Mutations in a minibinder against a Gordonia SAF domain-containing protein

The target was a SAF domain-containing protein from Gordonia: MVGAGVLTVIDNRTPTSPTALVAARDLKPGEIVTADDVRVAPVPHDLMPDDPPDVNAIAGRHVTGPIHAGEIITRHRLLDPRLPAEMTGDDQARLVPVRPADESSTAFIRPGDTVDLLTENGDVLARDATVALSPQTDGSGRPGPVLVALPAAAAHRVASAGLREQITFVLH

The starting binder was: MKYYPFSKEYLEVNLRLIRKYGPPKYSEKDIEYFNNFLTSFFYYGGGDVTEEEIKKSLLEIFEEAAQ

Modelled complex:
Amino acid sequence: MVGAGVLTVIDNRTPTSPTALVAARDLKPGEIVTADDVRVAPVPHDLMPDDPPDVNAIAGRHVTGPIHAGEIITRHRLLDPRLPAEMTGDDQARLVPVRPADESSTAFIRPGDTVDLLTENGDVLARDATVALSPQTDGSGRPGPVLVALPAAAAHRVASAGLREQITFVLH
Amino acid sequence: MKYYPFSKEYLEVNLRLIRKYGPPKYSEKDIEYFNNFLTSFFYYGGGDVTEEEIKKSLLEIFEEAAQ
Repeated sequence: MVGAGVLTVIDNRTPTSPTALVAARDLKPGEIVTADDVRVAPVPHDLMPDDPPDVNAIAGRHVTGPIHAGEIITRHRLLDPRLPAEMTGDDQARLVPVRPADESSTAFIRPGDTVDLLTENGDVLARDATVALSPQTDGSGRPGPVLVALPAAAAHRVASAGLREQITFVLH
Repeated sequence: MKYYPFSKEYLEVNLRLIRKYGPPKYSEKDIEYFNNFLTSFFYYGGGDVTEEEIKKSLLEIFEEAAQ
């Protein structure tokens, strides 16, 4: 467990070690974080994240990718209104839910992956979309929509197509 | 499952928007998709969002979808 070992090694810090939130248990992508899922821990200055979140900043937010117990929680591990802009460099970027055409293709998609989006006919709707959240299937085996970050113009086009049809994902 | 960016708080507001600006016919599966769409598209992106901006965007999206 790299996270647990890292915490143990770095406990030799200055007299006033700063604190950060760490995961109290493993967190899966798409889970909603509660206050019980995190704990405050001392962290060495050189490992301290920029702008570390407090409990109020994270409670109620969705985890974007797997977080292991003991891992330091950063704002980018959480679904945040600013995430589409950060992923694309476009302040008007949107987070677009896309219904996958094929459940098996979503099993290999992770947050941060770059994908192309195709219609049922194989036409390209958008290139280089960034996956923000690829949810786990529910108990029925039916996947939820994949959330992709897109610049504003592409987001409108993909949103329009997604109203009427399922979308094929092609990994880069 | 509760792992999606889905808010019951937004459901009532989103239903009003769908009734005002959405397509004339839709199924219960469409409501789930529209609720996730409005929540994701407008509350997890862009700048501050007003009803007028939502209306404009939805009309453009539905016009393009009809093509």

All structures and binding effects described here came from computation rather than measurement.

1. F42L in helix 2 and F62Y in helix 3 made predicted binding weaker than that of the starting design, which remained the template, meaning the best design so far. Binder Phe42 had only grazed target Arg94, while binder Phe62 had rested against target Leu163. The variant could not be placed reliably on the target, so neither mutation could be singled out.

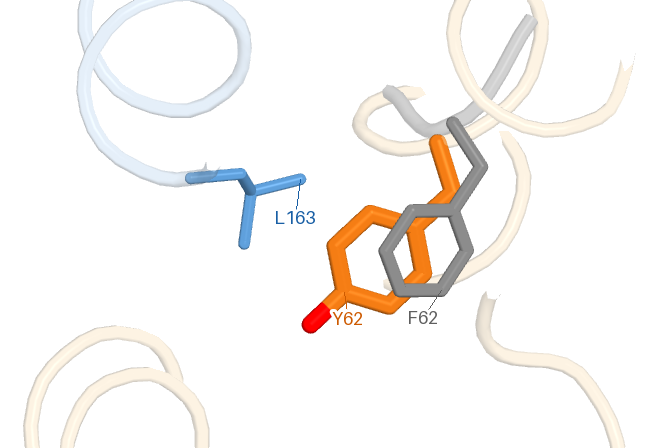
F62Y beside target Leu163, with the old side chain gray, the new one orange and the target's residues blue. In every panel, a dashed line is a polar contact in that particular model; a bond that most other predictions lack is treated as absent in the text.

2. With G46Y and S57R, the binder's affinity was expected to fall. In the template, loop residue Gly46 formed a backbone hydrogen bond with target Ala93, and Ser57 of helix 3 lay at the edge of target His156. Either larger side chain may have crowded the interface, but no dependable model of the complex emerged to show this.

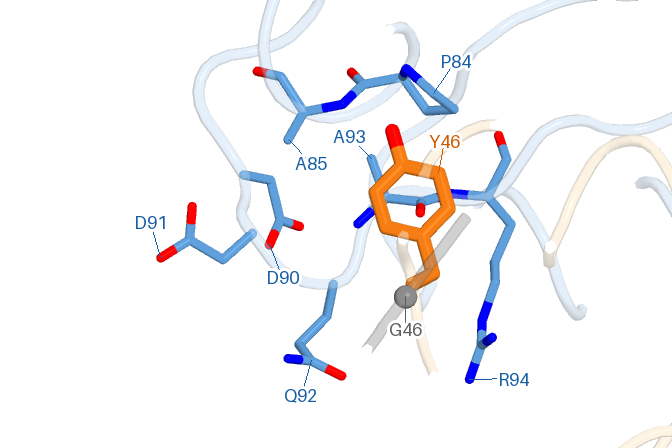
G46Y with target Pro84, Ala85 and the stretch from Asp90 to Arg94.

3. G45D and I61Q yielded a looser binder in the prediction. Gly45, in binder helix 2, had lightly touched target Pro81, Pro84, Ala93 and Arg94, while Ile61 of helix 3 had packed against target His156, Ala159 and Ser160. The variant's binding mode was uncertain. Adding a charge at the first site or a polar amide at the second could each have been costly.

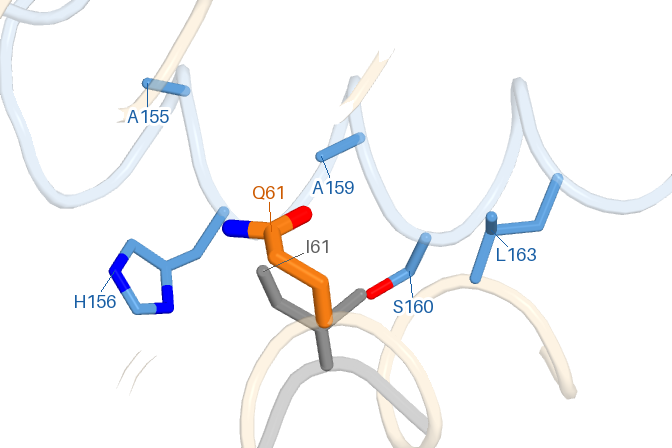
I61Q among target Ala155, His156, Ala159, Ser160 and Leu163.

4. F6G, in the binder's N-terminal loop, made predicted binding much stronger. Phe6 had scarcely reached target His62, whereas Gly6 formed a backbone hydrogen bond with target Ala35. The binder shifted: its Tyr4 left target Gly144 and Pro145 for Ala59, and its Leu11 met target Thr34. Removing the bulky ring probably let the loop settle against a different patch. This variant became the template.

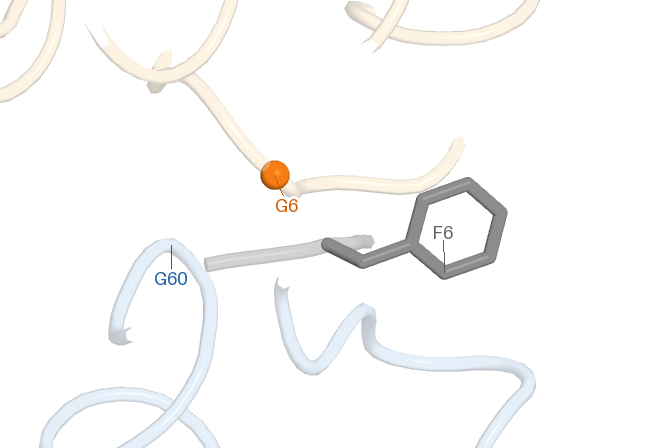
F6G shown with target Gly60.

5. When the binder carried G6A and F34L, its computed affinity rose. Ala6 kept the backbone bond to target Ala35 and added packing against target Thr34 and Ala59, suggesting that a methyl group fitted there. In helix 2, Leu34 touched target Leu163 as Phe34 had. Binder Asp30 also gained contact with Leu163, while binder Phe62 drew away from it. Both mutations were carried forward, their separate contributions unknown.

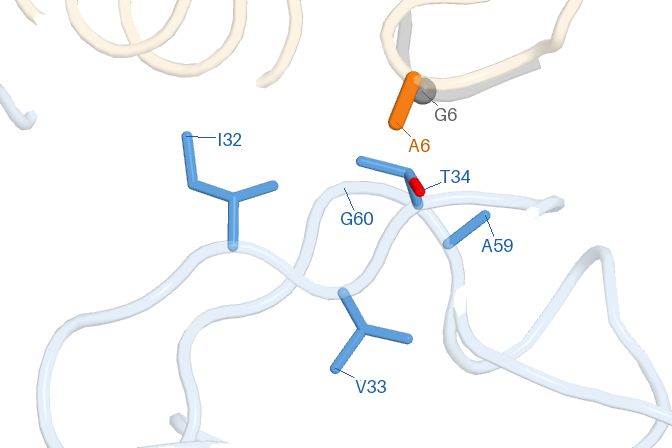
G6A among target Ile32, Val33, Thr34, Ala59 and Gly60.

6. A6S and Y44F, applied to this template, yielded a binder predicted to hold more loosely. Ser6 hydrogen-bonded to the backbone of target Gly60 but gave up alanine's packing and its bond to target Ala35. In helix 2, Phe44 kept most of tyrosine's neighbours, exchanging target Arg94 for His62. The rearranged loop or the missing tyrosine hydroxyl could have explained the loss.

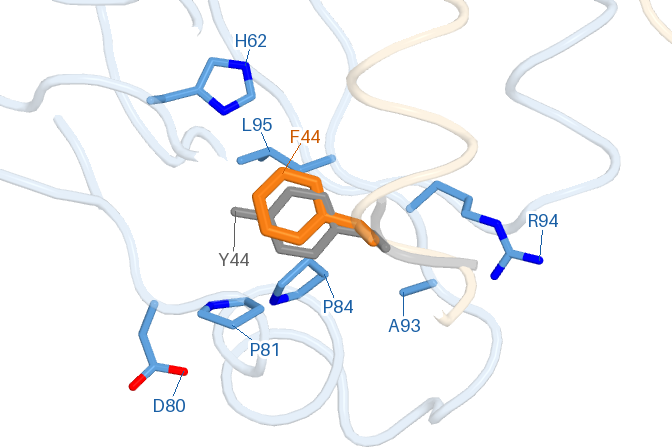
Y44F with target residues including His62, Pro81, Pro84, Arg94 and Leu95.

7. D30N and F41L, both in helix 2, made modelled binding much weaker. Binder Asp30 had formed a salt bridge with target Arg99, and binder Phe41 had nestled among target Arg94, Val96, Ala152, Ala155 and His156. No reliable complex was obtained. Asparagine lacks the charge for that bridge and leucine fills less space than phenylalanine, so both were plausible causes.

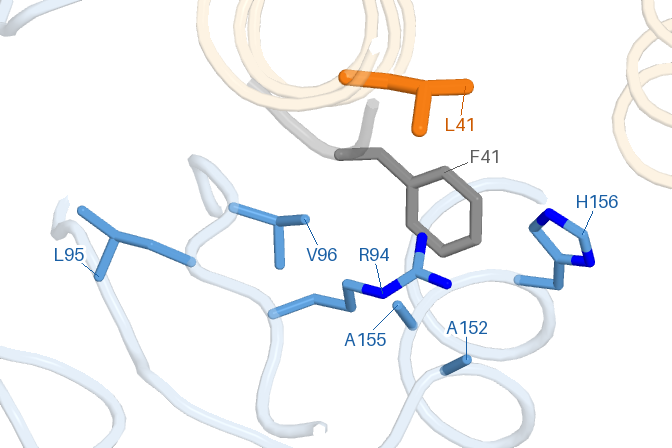
F41L among target Arg94, Leu95, Val96, Ala152, Ala155 and His156.

8. With F37V and T39M in helix 2, affinity was predicted to fall sharply. Val37 still touched target Pro97 and Ala159 but no longer reached Val96 or Ala155. Met39 lay against target Ile32, as threonine had. Binder Ala6 and Leu11 also lost target Thr34, although binder Tyr33 gained contacts. An underfilled hydrophobic site around position 37 seemed the likeliest reason, though that mutation was not tested alone.

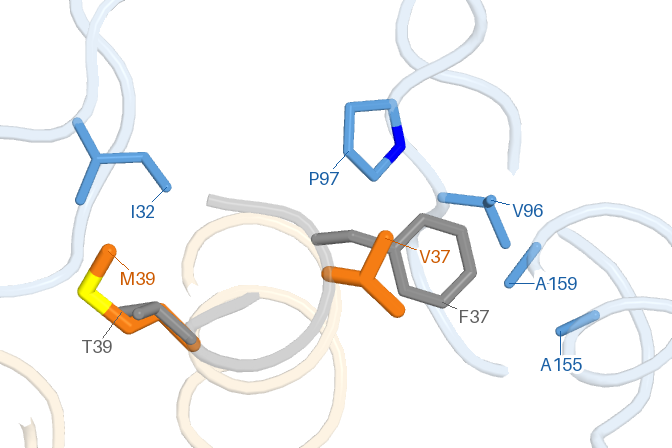
F37V and T39M with target Ile32, Val96, Pro97, Ala155 and Ala159.

9. Y4K in the N-terminal loop and E64Y in helix 3 yielded a binder computed to be about equivalent to the template. Lys4 kept a hydrogen bond to the backbone of target Asn56 but lost Ala59. Tyr64 packed against target His156 and Arg157, replacing a bond from the binder's backbone to target Arg164. Binder Ala6 lost its contacts while helix 2 gained others, so the changes may have cancelled. Neither mutation was kept.

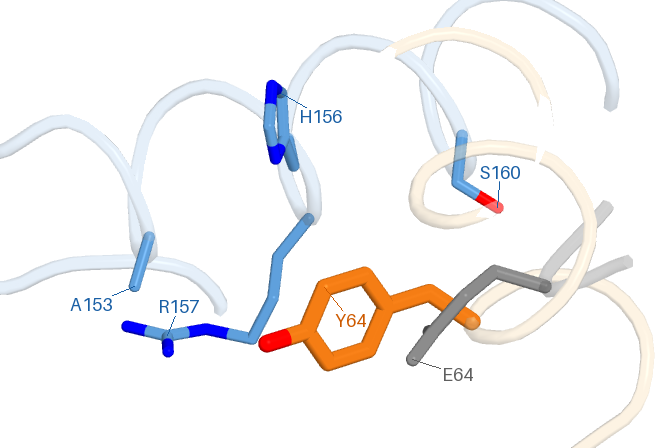
E64Y near target Ala153, His156, Arg157 and Ser160.

10. K29D, in helix 2, made essentially no difference to predicted binding. Lys29 had sat near the like charge of target Arg142, whereas Asp29 just brushed target Arg99. Relieving that repulsion apparently mattered little, perhaps because water screens exposed charges. The template kept its lysine.

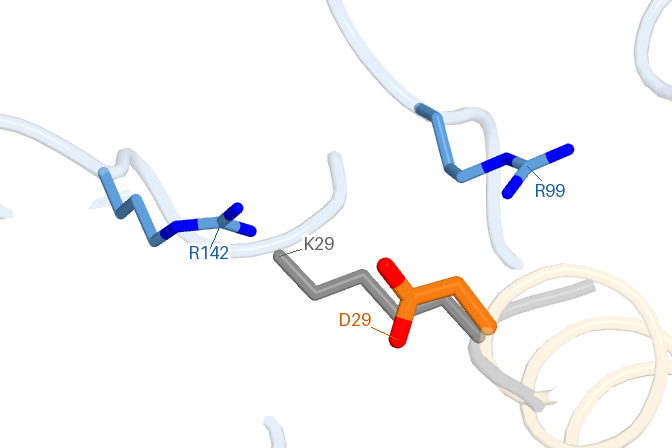
K29D with target Arg99 and Arg142.

11. When the binder carried G45E in helix 2, its expected affinity fell. Gly45 had made only glancing contact with target Arg94, and Glu45 lay against target Arg82 without forming a salt bridge. These contacts did not explain the loss. Since the variant containing G45D had also fared worse, the position may have needed glycine's flexibility or disfavored a negative charge.

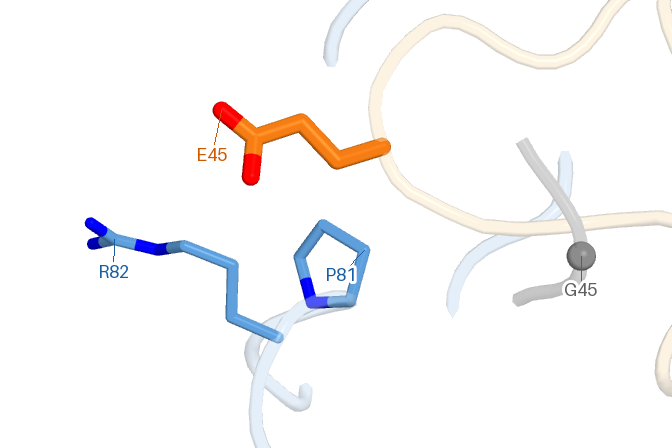
G45E beside target Pro81 and Arg82.

12. K29D and S40Y, both in helix 2, yielded a far looser binder in the model. Ser40 had hydrogen-bonded to the backbone of target Leu95. Tyr40 instead bonded to target His62 and packed against Leu95, Pro97 and Leu147, while binder Asp29 formed a salt bridge with target Arg142 and binder Ala6 lost its hold. Because K29D alone had been neutral, S40Y was the probable cause. Despite its added contacts, the large ring presumably disturbed the close fit that serine allowed.

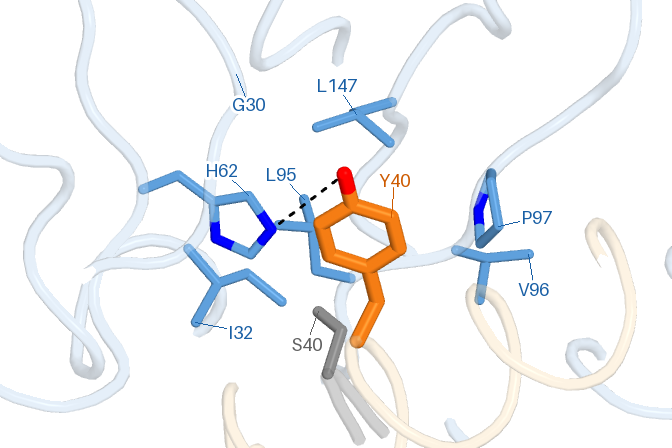
S40Y with target residues including Ile32, His62, Leu95, Pro97 and Leu147.

13. Y26L, in the loop before helix 2, and F62L, in helix 3, made predicted binding stronger. Tyr26 had leaned on target Leu163, but Leu26 had no persistent target contact, and position 62 only skimmed Leu163 before and after. Elsewhere, binder Phe37 gained target His156 and binder Ala65 gained target Leu163. Smaller side chains may have let the helices seat better, though the direct contacts offered no explanation. Both mutations entered the template.

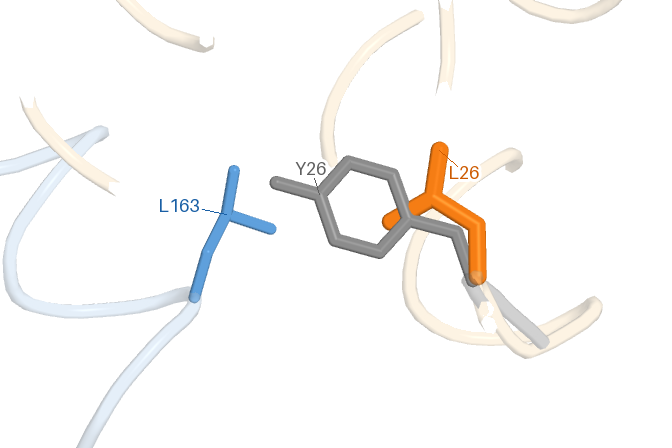
Y26L shown with target Leu163.

14. With L34K in helix 2, the binder's affinity was expected to drop steeply. Leu34 had packed against target Leu163, and the variant had no well-defined placement on the target. Phenylalanine and leucine had both supported this contact, so this single mutation suggested that the site needed a nonpolar partner. Nearby target Arg99 may also have repelled the lysine.

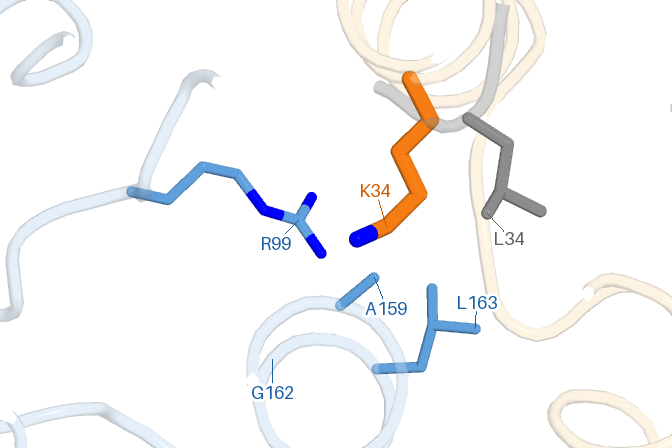
L34K near target Arg99, Ala159, Gly162 and Leu163.

15. F37R in helix 2 and I61L in helix 3 yielded a binder predicted to be far looser. Phe37 had covered target Val96, Pro97, Ala155, His156 and Ala159, and binder Ile61 had shared the last two. The new contacts could not be assigned with confidence. Burying arginine's charge in this largely nonpolar patch was probably costly, although leucine's different branching could also have contributed.

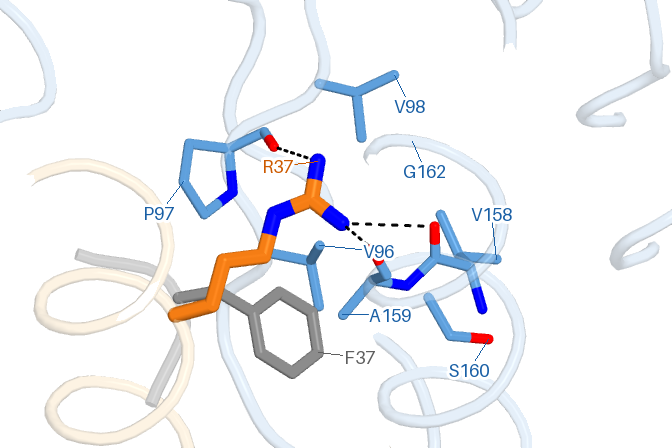
F37R with target residues including Val96, Pro97, Val98, Val158 and Ala159.

16. E64N, in helix 3, left computed binding about the same and was not kept. Asn64 lost glutamate's packing against target Ser160 but preserved the hydrogen bond from its own backbone to target Arg164. Together with the variant containing E64Y, this suggested that the side chain here mattered little.

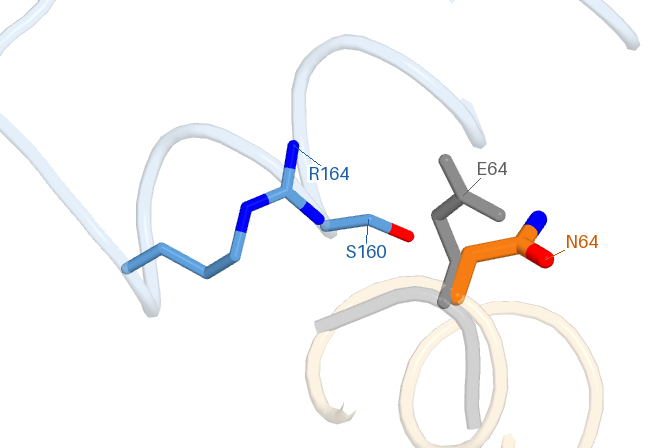
E64N beside target Ser160 and Arg164.

17. When the binder carried L34Y and N36Y in helix 2, its predicted affinity fell greatly. Leu34 had contacted target Leu163 and Asn36 had contacted target Ile32, but the variant gave no trustworthy complex. Phenylalanine had fitted at position 34 earlier, so ring size alone was an unlikely explanation there. The added hydroxyl, or the extra bulk at position 36, may have been responsible.

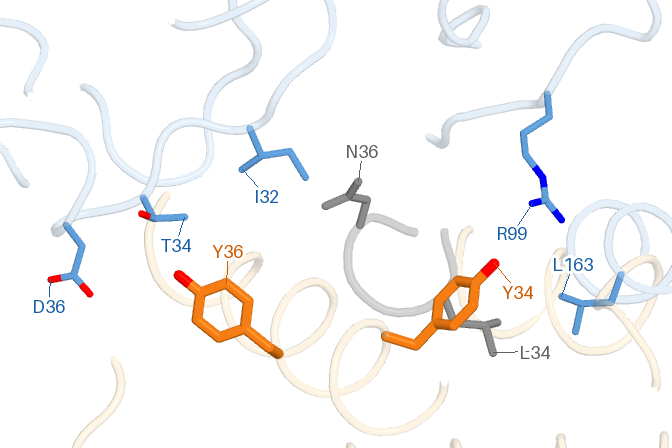
N36Y and L34Y with target Ile32, Thr34, Asp36, Arg99 and Leu163.

The best design overall was variant 13, which differed from the start by F6A, Y26L, F34L and F62L. It had a confidently modelled interface and was predicted to bind far more strongly than the starting binder.

Its sequence was: MKYYPASKEYLEVNLRLIRKYGPPKLSEKDIEYLNNFLTSFFYYGGGDVTEEEIKKSLLEILEEAAQ

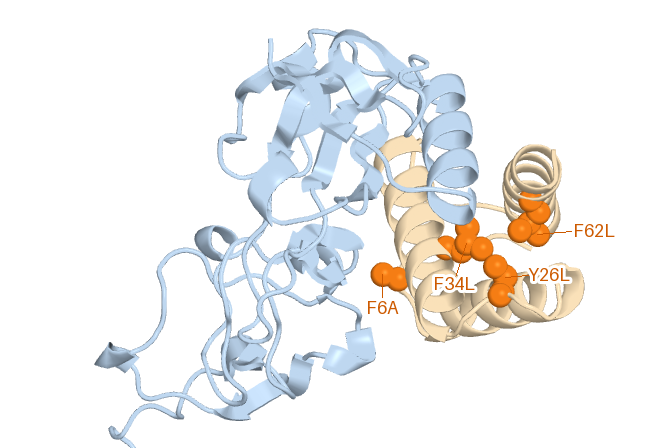
The whole final complex, with the target pale blue, the binder pale orange and the side chains that differ from the start as orange spheres.

Taken together, the predictions favored an interface carried by binder helix 2. Its core was a pair of large nonpolar rings, Phe37 and Phe41, lying between the target's Arg94 to Pro97 strand and its Ala152 to Ala159 helix, with binder Ile61 alongside. Around that core, the favored binder offered a hydrophobic residue at position 34 for target Leu163, an acid at 30 for target Arg99, and a small hydrogen-bonding serine at 40 for the backbone of target Leu95. Binder Tyr33 bonded to the backbone of target Pro97, and binder Tyr44 covered target Pro81 and Pro84.

At the binder's edges, the predictions favored less bulk: glycine or alanine at position 6, glycine at 45, and leucines at 26 and 62 as a pair. Positions 29 and 64 tolerated the changes tried. The clearest things to avoid were a large ring at 6 or 40, lysine at 34 and an acid at 45. Paired mutations also argued, less directly, against shrinking either core ring or placing a charge at 37.